Engineer: A methionine on one strand of the target lies between the binder's two helices, amid a surface rich in charged residues. The target is a TIGR03067 domain-containing protein from Planctomycetaceae, possibly just one domain of it.

Target sequence: MRFGIAMSLAVSMLMGAGAPENDAAPTCGTLNGVWRLSSGEADGKALSKSEMKDAKLVIKGDQYRVTLPEMGTFTGTQILDATQAPKTIDITDATGPHKGKTSLGLYEHKGNEFRVVFAPAGEPRPTSFKPQPESGQWMHVWKRVQE

Starting minibinder, 73 residues: SDEEHEEEIEELRDRLIAALRMFAFMARNFERMLRRNKNEVSAEDIRDSAEFLEEMRRKIEKKARALIRAIQQ

A model of the two together, with the target as the first chain:
Amino acid sequence: MRFGIAMSLAVSMLMGAGAPENDAAPTCGTLNGVWRLSSGEADGKALSKSEMKDAKLVIKGDQYRVTLPEMGTFTGTQILDATQAPKTIDITDATGPHKGKTSLGLYEHKGNEFRVVFAPAGEPRPTSFKPQPESGQWMHVWKRVQE
Amino acid sequence: SDEEHEEEIEELRDRLIAALRMFAFMARNFERMLRRNKNEVSAEDIRDSAEFLEEMRRKIEKKARALIRAIQQ
């Protein structure tokens, strides 16, 4: 007779000890907050300081609002799947040239850093965080704004 | 001071360059859309992409005028 022992004690103990320093909650809630753009790559080139200056991302639940001063403010909804490796993110724009269309991406979240890579709507999901040459893909690294 | 004015001009120049790079990126993505999805591209998709590029063009023009004014002070 087997003992039903599949007790992973460390899991329940460490959930309270991991000390997320803010209002992190459900998977969508762990991204909630205000983010600044700290680096990125598009069209085979790293983004310059001027391309990133004053860029702002606000996430609340499944909703995002991103401001890129050179392009404007875009809103939409996101769907995360943390069970994939790498984790996936699908965004659907409510405004802009791709209104109502979904861009497929990958994400990685480590503490106060949030990295994403996306393909243009209608193109296949990226397979790595390095944008493929001539793919139209873009990569952003966001860092949480301190309160 | 003259140093602060020169810094302003350089910042305006850098922002104009950034806007131009973003415009080029979006224009190339519009081209890619037309080349790869020609049987799946709707009139609305074309109109939406073209209108967005026109909006970016207007912002680029505004930045160029700001830089010109700063240089001519």
């Amino acid at each position: 007779m087997r003992f039903g022992i599949a007790m992973s004690l460390a899991v329940s103990m460490l959930m309270g000890a991991g000390a997320p320093e803010n209002d992190a909650a459900p998977t969508c809630g762990t991204l909630n907050g205000v983010w600044r753009l700290s680096s990125g790559e598009a069209d085979g080139k790293a983004l310059s300081k001027s391309e990133m200056k004053d860029a702002k991302l606000v996430i609340k639940g499944d909703q995002y609002r991103v401001t890129l001063p050179e392009m404007g403010t875009f809103t939409g909804t996101q769907i995360l799947d943390a069970t994939q490796a790498p984790k996936t993110i699908d965004i659907t724009d409510a405004t802009g040239p791709h209104k109502g269309k979904t861009s497929l991406g990958l994400y990685e979240h480590k503490g106060n850093e949030f990295r994403v890579v996306f393909a243009p709507a209608g193109e296949p999901r990226p397979t790595s965080f390095k944008p493929q040459p001539e793919s139209g893909q873009w990569m952003h690294v966001w860092k949480r704004v301190q309160e | 001071s003259d140093e602060e004015h020169e810094e302003e001009i350089e910042e305006l120049r850098d922002r104009l360059i950034a806007a131009l790079r973003m415009f080029a990126f979006m224009a190339r993505n519009f081209e890619r859309m037309l080349r790869r999805n020609k049987n799946e591209v709707s009139a609305e998709d074309i109109r939406d992409s073209a209108e967005f590029l026109e909006e970016m063009r207007r912002k680029i023009e505004k930045k160029a005028r700001a830089l010109i004014r700063a240089i001519q002070q």

Analyst: That is the target's Met71. All the structures and binding outcomes here are computed by a model, not measured.

Engineer: Take Asn29Gln with Asn37His in the binder. Asn29, in helix 1, hydrogen-bonds to the backbone of target Gly136, and loop residue Asn37 grazes Gly122. What happens?

Analyst: The variant is level with the start in silico, so neither edit is kept. Gln29 retains the backbone bond and His37 bonds to target Glu123, but the pose shifts and binder Phe25 leaves Gly136, perhaps offsetting any gain.

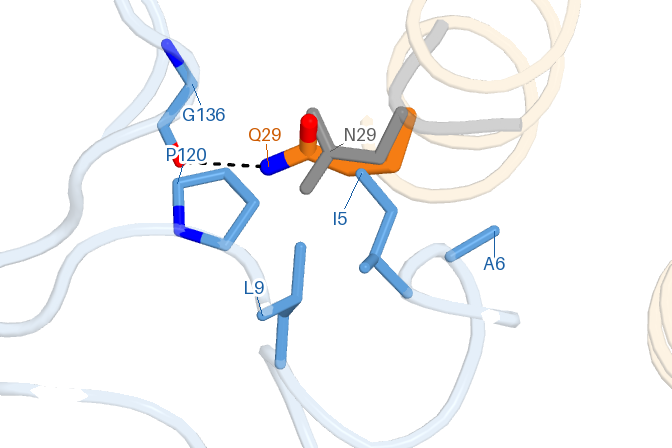
Asn29Gln near target Ala6 and Gly136, with the old side chain gray, the new one orange and target residues blue. Here and below, any dashes link polar atoms that lie close in one sampled model; the text counts only contacts that most of the models share.

Engineer: What about Asn29Gln with Phe52His? Phe52, in helix 2, rests against target Met71, Phe74 and Pro97.

Analyst: This comes out ahead in the prediction and becomes the current lead. His52 stays against Phe74 and Pro97 and hydrogen-bonds to the Met71 backbone, while binder Lys59 gains a bond to the Pro69 backbone. A ring that can also bond may suit this spot, though histidine isn't tested alone.

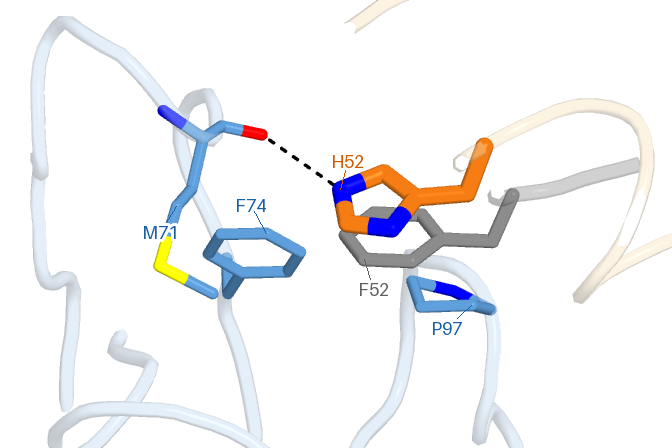
Phe52His with target Met71, Phe74 and Pro97.

Engineer: Next, Ala18Arg and Lys59Arg. Ala18, in helix 1, sits against target Ser50 and Glu51. Lys59, in helix 2, touches Glu70 besides bonding to Pro69.

Analyst: Predicted binding is far weaker, and the variant is dropped. No reliable bound arrangement emerges, so there are no contacts to interpret. Arginine may be too large for alanine's place.

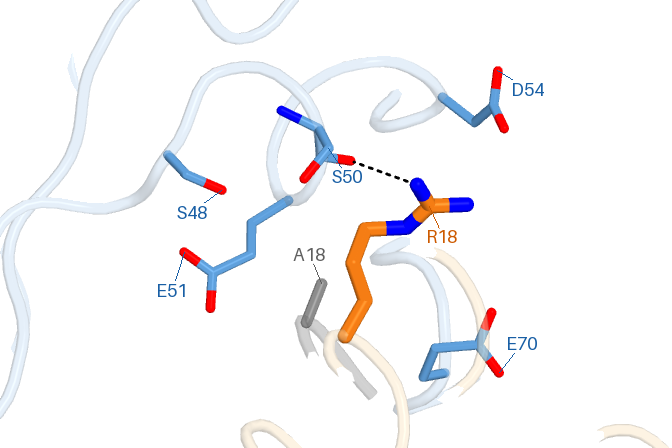
Ala18Arg near target Ser50, Glu51 and Glu70.

Engineer: And Met26Ala, Glu51Asp, Lys59Arg and Lys63Arg? Met26, in helix 1, touches target Arg2 and Met71. In helix 2, the binder's own Glu51 has no lasting partner, Lys59 bonds to Pro69, and Lys63 pairs with Glu70.

Analyst: The prediction is essentially unchanged, and the current lead stays. Ala26 touches target Met1, Arg59 bonds to the Met71 backbone, and Arg63 keeps the salt bridge. Since Arg59 is tolerated here, Arg18 looks the likelier cause of the previous drop.

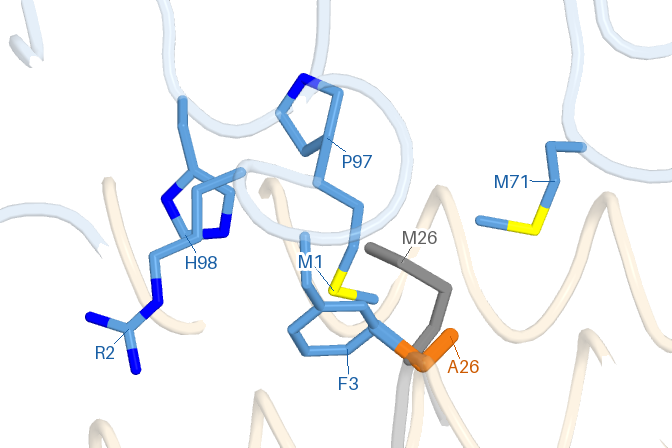
Met26Ala near target Met1, Arg2 and Met71.

Engineer: How do Arg15Ala and Ser49Tyr fare? Arg15, in helix 1, is close to the similarly charged target Lys53. Ser49, in helix 2, brushes Pro97 and His98.

Analyst: They tie with the current lead in silico and aren't kept. Ala15 removes the repulsion, and Tyr49 lies against both of serine's neighbors, bonding to His98. However, binder Glu11 loses its salt bridge to Lys53 and Asp48 leaves Pro97, so gains and losses may cancel.

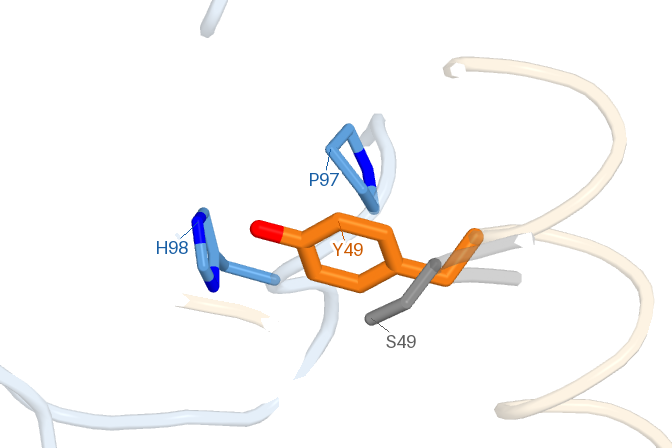
Ser49Tyr with target Pro97 and His98.

Engineer: Consider Ala18Leu, Arg32Gly, Glu40Gln and Glu44Lys. Ala18 meets target Ser50 and Glu51, and Arg32, in helix 1, bonds to the Glu134 backbone. Loop residue Glu40 has no steady partner, while Glu44, in helix 2, pairs with Lys99.

Analyst: The variant underperforms badly in silico, with no dependable pose, and is discarded. Leucine could crowd the target, glycine removes a long side chain and tends to destabilize helices, and Lys44 could repel Lys99. These possibilities can't be separated.

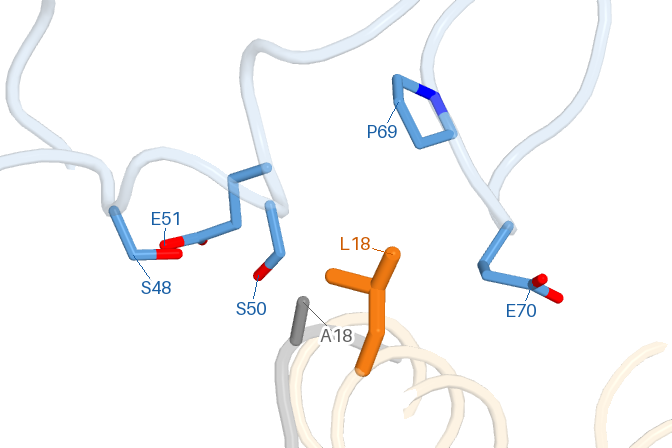
Ala18Leu near target Ser48, Ser50 and Glu51.

Engineer: What of Ala18Asp, again facing target Ser50 and Glu51, with Asp48Glu in helix 2, where aspartate touches Pro97?

Analyst: It comes out far behind in the prediction and is dropped. Asp18 hydrogen-bonds to target Ser48 and Ser50, but puts negative charge beside Glu51, and binder Arg21 loses its packing against that glutamate. Glu48 still touches Pro97, so I suspect crowding and repulsion at position 18.

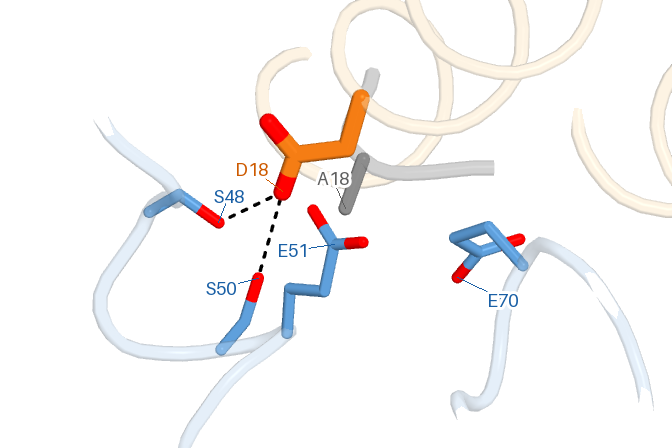
Ala18Asp with target Ser48, Ser50 and Glu51.

Engineer: Suppose Met26Ala is paired with Asn37His. Met26 touches target Arg2 and Met71, and Asn37 has no stable contact in the current lead.

Analyst: Predicted binding is stronger, and both edits carry forward. Ala26 only skims Met71, while His37 lies against target Gly122 and bonds to Glu123, plausibly anchoring the binder's loop. Each edit appeared earlier in a variant that tied, so the benefit seems to depend on context.

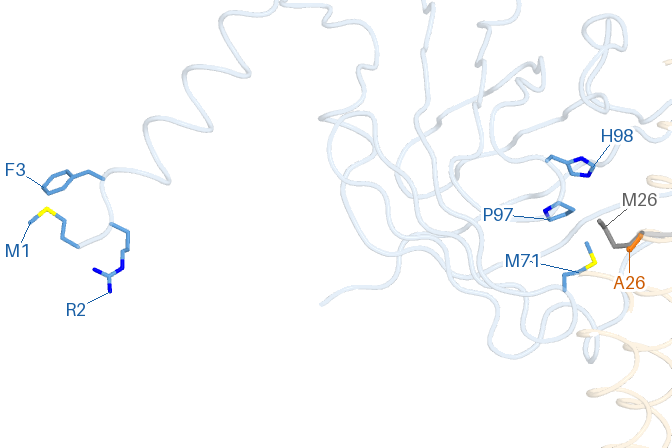
Met26Ala near target Arg2, Met71 and Pro97.

Engineer: Now Arg15Glu, Met22Trp, Glu40Ser and Asp48Asn. Arg15 is against target Lys53, and Met22, in helix 1, touches Glu51, Glu70 and Met71. Glu40 grazes Lys101, and Asp48 meets Pro97.

Analyst: This variant outperforms in silico and becomes the current lead, with all four edits. Glu15 turns repulsion into a salt bridge with Lys53. Trp22 keeps methionine's partners, reaches target Leu47 and Leu68, and bonds to the Glu51 backbone. Ser40 and Asn48 contact what their predecessors did. Charge matching and fuller hydrophobic packing are likely reasons, though neither is isolated.

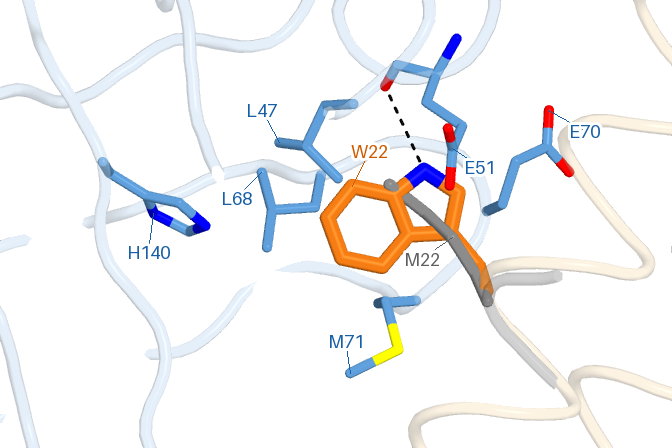
Met22Trp with target Leu47, Glu51, Leu68, Glu70 and Met71.

Engineer: What about Trp22Met, Ala26Met, His37Gln and His52Phe together? Trp22 reaches target Leu47 and Leu68, Ala26 touches Met71, His37 bonds to Glu123, and His52 to the Met71 backbone.

Analyst: That comes out behind in the prediction, so the current lead holds. Met22 misses both leucines, Met26 still touches Met71, and the hydrogen bonds from positions 22, 37 and 52 disappear. This supports the replaced residues as a group.

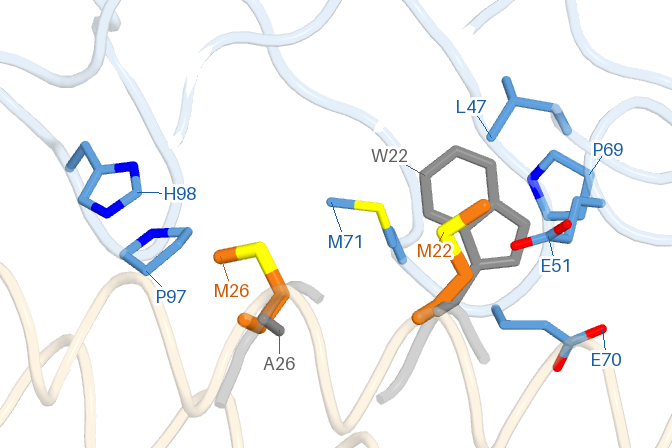
Trp22Met and Ala26Met near target Leu47, Glu51 and Met71.

Engineer: Then Asp14Asn, Ala19Leu, Ala26Arg and Met56Leu? In helix 1, Asp14 brushes target Ser50 and Ala19 touches Glu70. Ala26 and helix 2's Met56 both contact Met71.

Analyst: Predicted binding is much weaker, and none is kept. The new residues have the same partners, but Trp22 loses its backbone bond and its Glu70 contact, and Phe25 leaves Met71. Bulk at 19 or 26 may push these aromatic rings out of place.

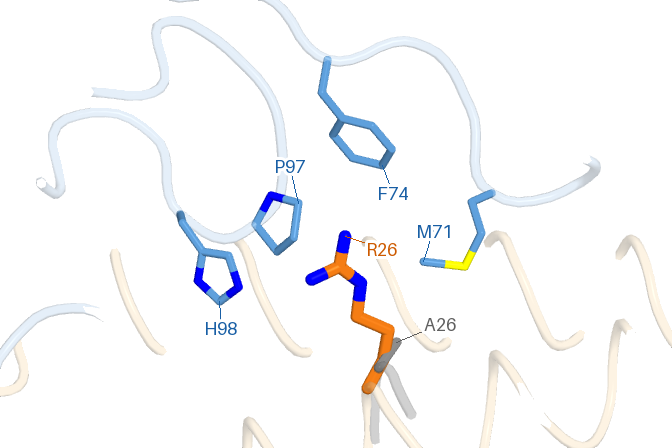
Ala26Arg near target Met71, Phe74, Pro97 and His98.

Engineer: How about Gln29Ser and Met56Asn? Gln29 bonds to the backbone of target Gly136, and Met56 leans on Met71.

Analyst: The pair underperforms in silico and is set aside. Ser29 touches target Met1 but loses the bond, probably being too short to make it. Asn56 still meets Met71, though a polar amide is presumably a poorer partner for that greasy side chain.

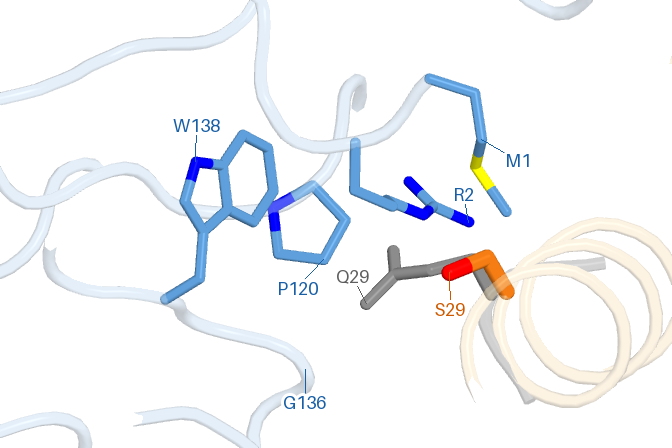
Gln29Ser near target Met1, Gly136 and Trp138.

Engineer: And Phe25Tyr with Ala26Ile? Phe25, in helix 1, sits against target Ala42, Met71 and Trp138, with Ala26 also on Met71.

Analyst: The variant falls behind in the prediction and isn't kept. Tyr25 contacts target Ala6, Ala42 and Asp43, giving up Met71 and Trp138, while Ile26 adds Ile5. The hydroxyl or the larger neighbor may draw the ring out of its hydrophobic seat.

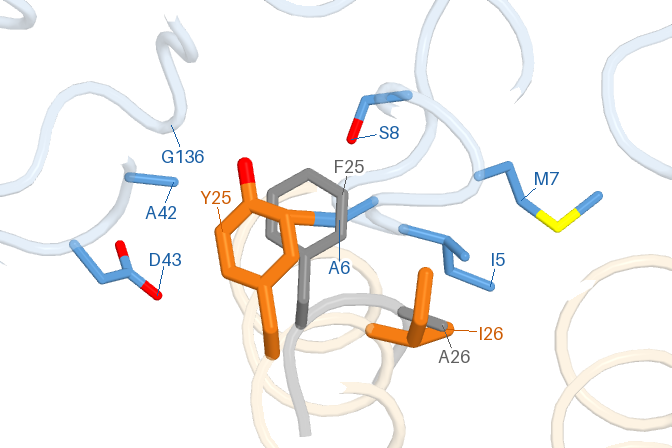
Phe25Tyr and Ala26Ile near target Ile5, Ala6, Ala42 and Asp43.

Engineer: Take Asp14Thr, Ala18Met, Asn48Ala and Lys59Leu. Asp14 skims target Ser50, Ala18 meets Ser50 and Glu51, Asn48 touches Pro97, and Lys59 bonds to the Pro69 backbone.

Analyst: It underperforms by a wide margin in silico and is dropped. Met18 extends to target Glu70, the pose moves, Glu15 loses Lys53, and Trp22 loses Leu47. Leu59 cannot make lysine's hydrogen bond, while Thr14 and Ala48 keep the old contacts. Crowding at 18 would again fit.

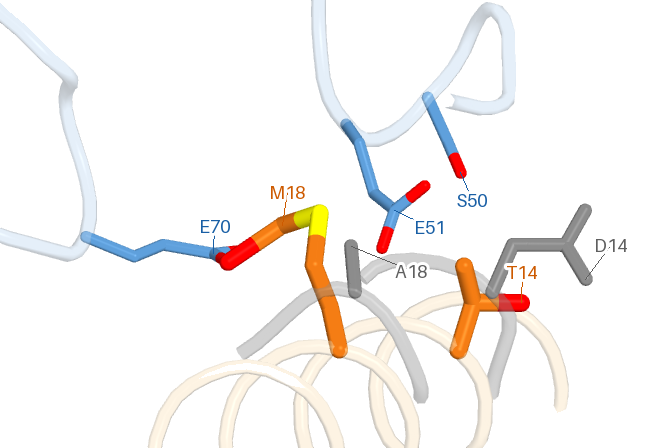
Ala18Met and Asp14Thr near target Ser50, Glu51 and Glu70.

Engineer: What do Arg32Lys and Ser49Ile do? Arg32 forms a salt bridge with target Glu123 and bonds to the Glu134 and Ser135 backbones. Ser49 lightly touches Pro97.

Analyst: Predicted binding is weaker, so the current lead stands. Lys32 keeps the Glu134 bond but loses the Ser135 bond and the salt bridge. Ile49 lies against Pro97 and His98, and Trp22 leaves Leu47. Arginine's forked tip probably serves several partners in a way lysine can't.

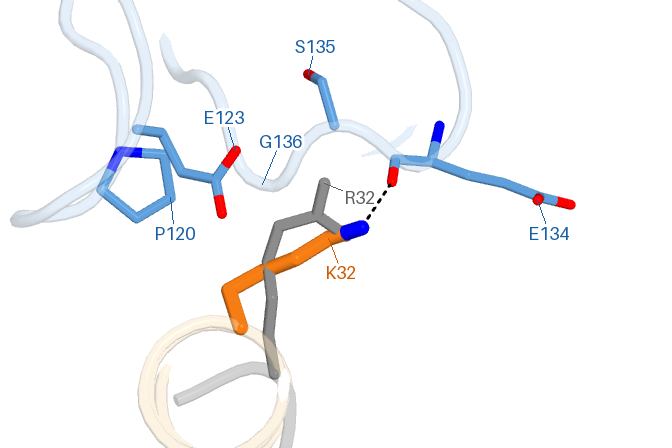
Arg32Lys with target Glu123, Glu134, Ser135 and Gly136.

Engineer: And Glu15Asp with Ala18Arg? Glu15 pairs with target Lys53, and Ala18 is against Ser50 and Glu51.

Analyst: This lands far behind in the prediction and isn't kept. Asp15 loses the salt bridge and sits near the negative target Glu70. Arg18 pairs with Glu70 but approaches the positive Lys53, and Phe25 leaves Trp138. The extra bulk and mismatched charges probably outweigh the new pair.

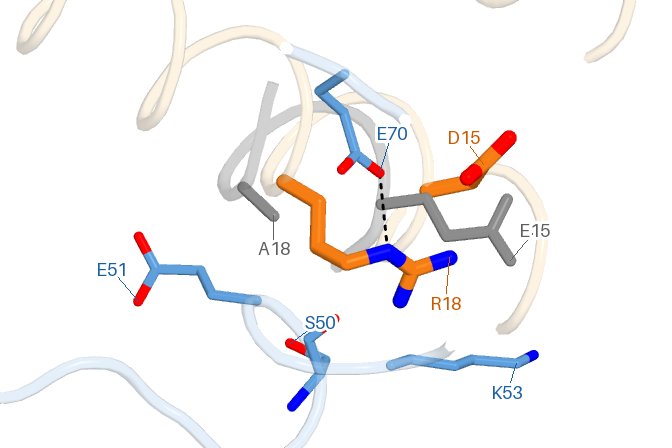
Ala18Arg and Glu15Asp near target Ser50, Glu51, Lys53 and Glu70.

Engineer: Which design is best overall?

Analyst: The one carrying Arg15Glu, Met22Trp, Met26Ala, Asn29Gln, Asn37His, Glu40Ser, Asp48Asn and Phe52His. Its predicted binding is far stronger than the start's, and its modelled interface is confident.

Final sequence: SDEEHEEEIEELRDELIAALRWFAFAARQFERMLRRHKNSVSAEDIRNSAEHLEEMRRKIEKKARALIRAIQQ

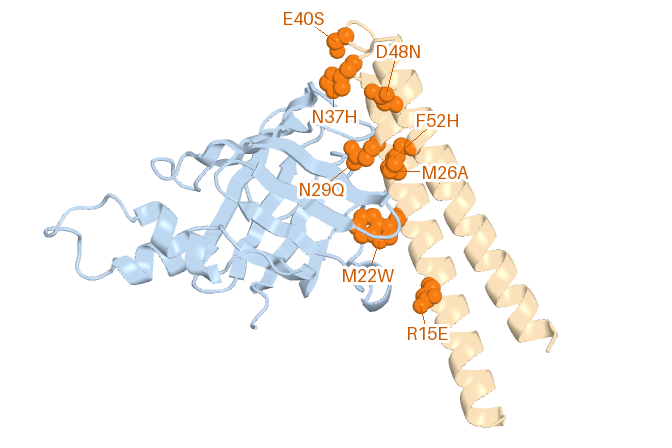
The final complex, with the target pale blue, the binder pale orange and side chains that differ from the start as orange spheres.

Engineer: So what does this target want from a binder?

Analyst: The predictions favor surrounding its Met71 with large rings and nonpolar side chains: Trp22 reaching the target's leucines, Phe25 against Trp138, Met56, and His52 with its backbone bond. Alanine suits 19 and 26, and especially 18, where every replacement came with a large predicted loss, although always alongside other edits.

Around that core, they favor glutamates at binder positions 11 and 15 for target Lys53, and Asp45 for Lys101. Positive residues face the target's acids: Arg21 for Glu51, Arg28 for Asp43, Arg32 and Arg36 for Glu123, and Lys63 for Glu70. Several of these pairs were never varied. Gln29, His37 and Lys59 supply further hydrogen bonds. The predictions argue against bulk or charge at 18, shortening the side chains at 29 and 32, and adding contacts that displace Trp22 or Phe25.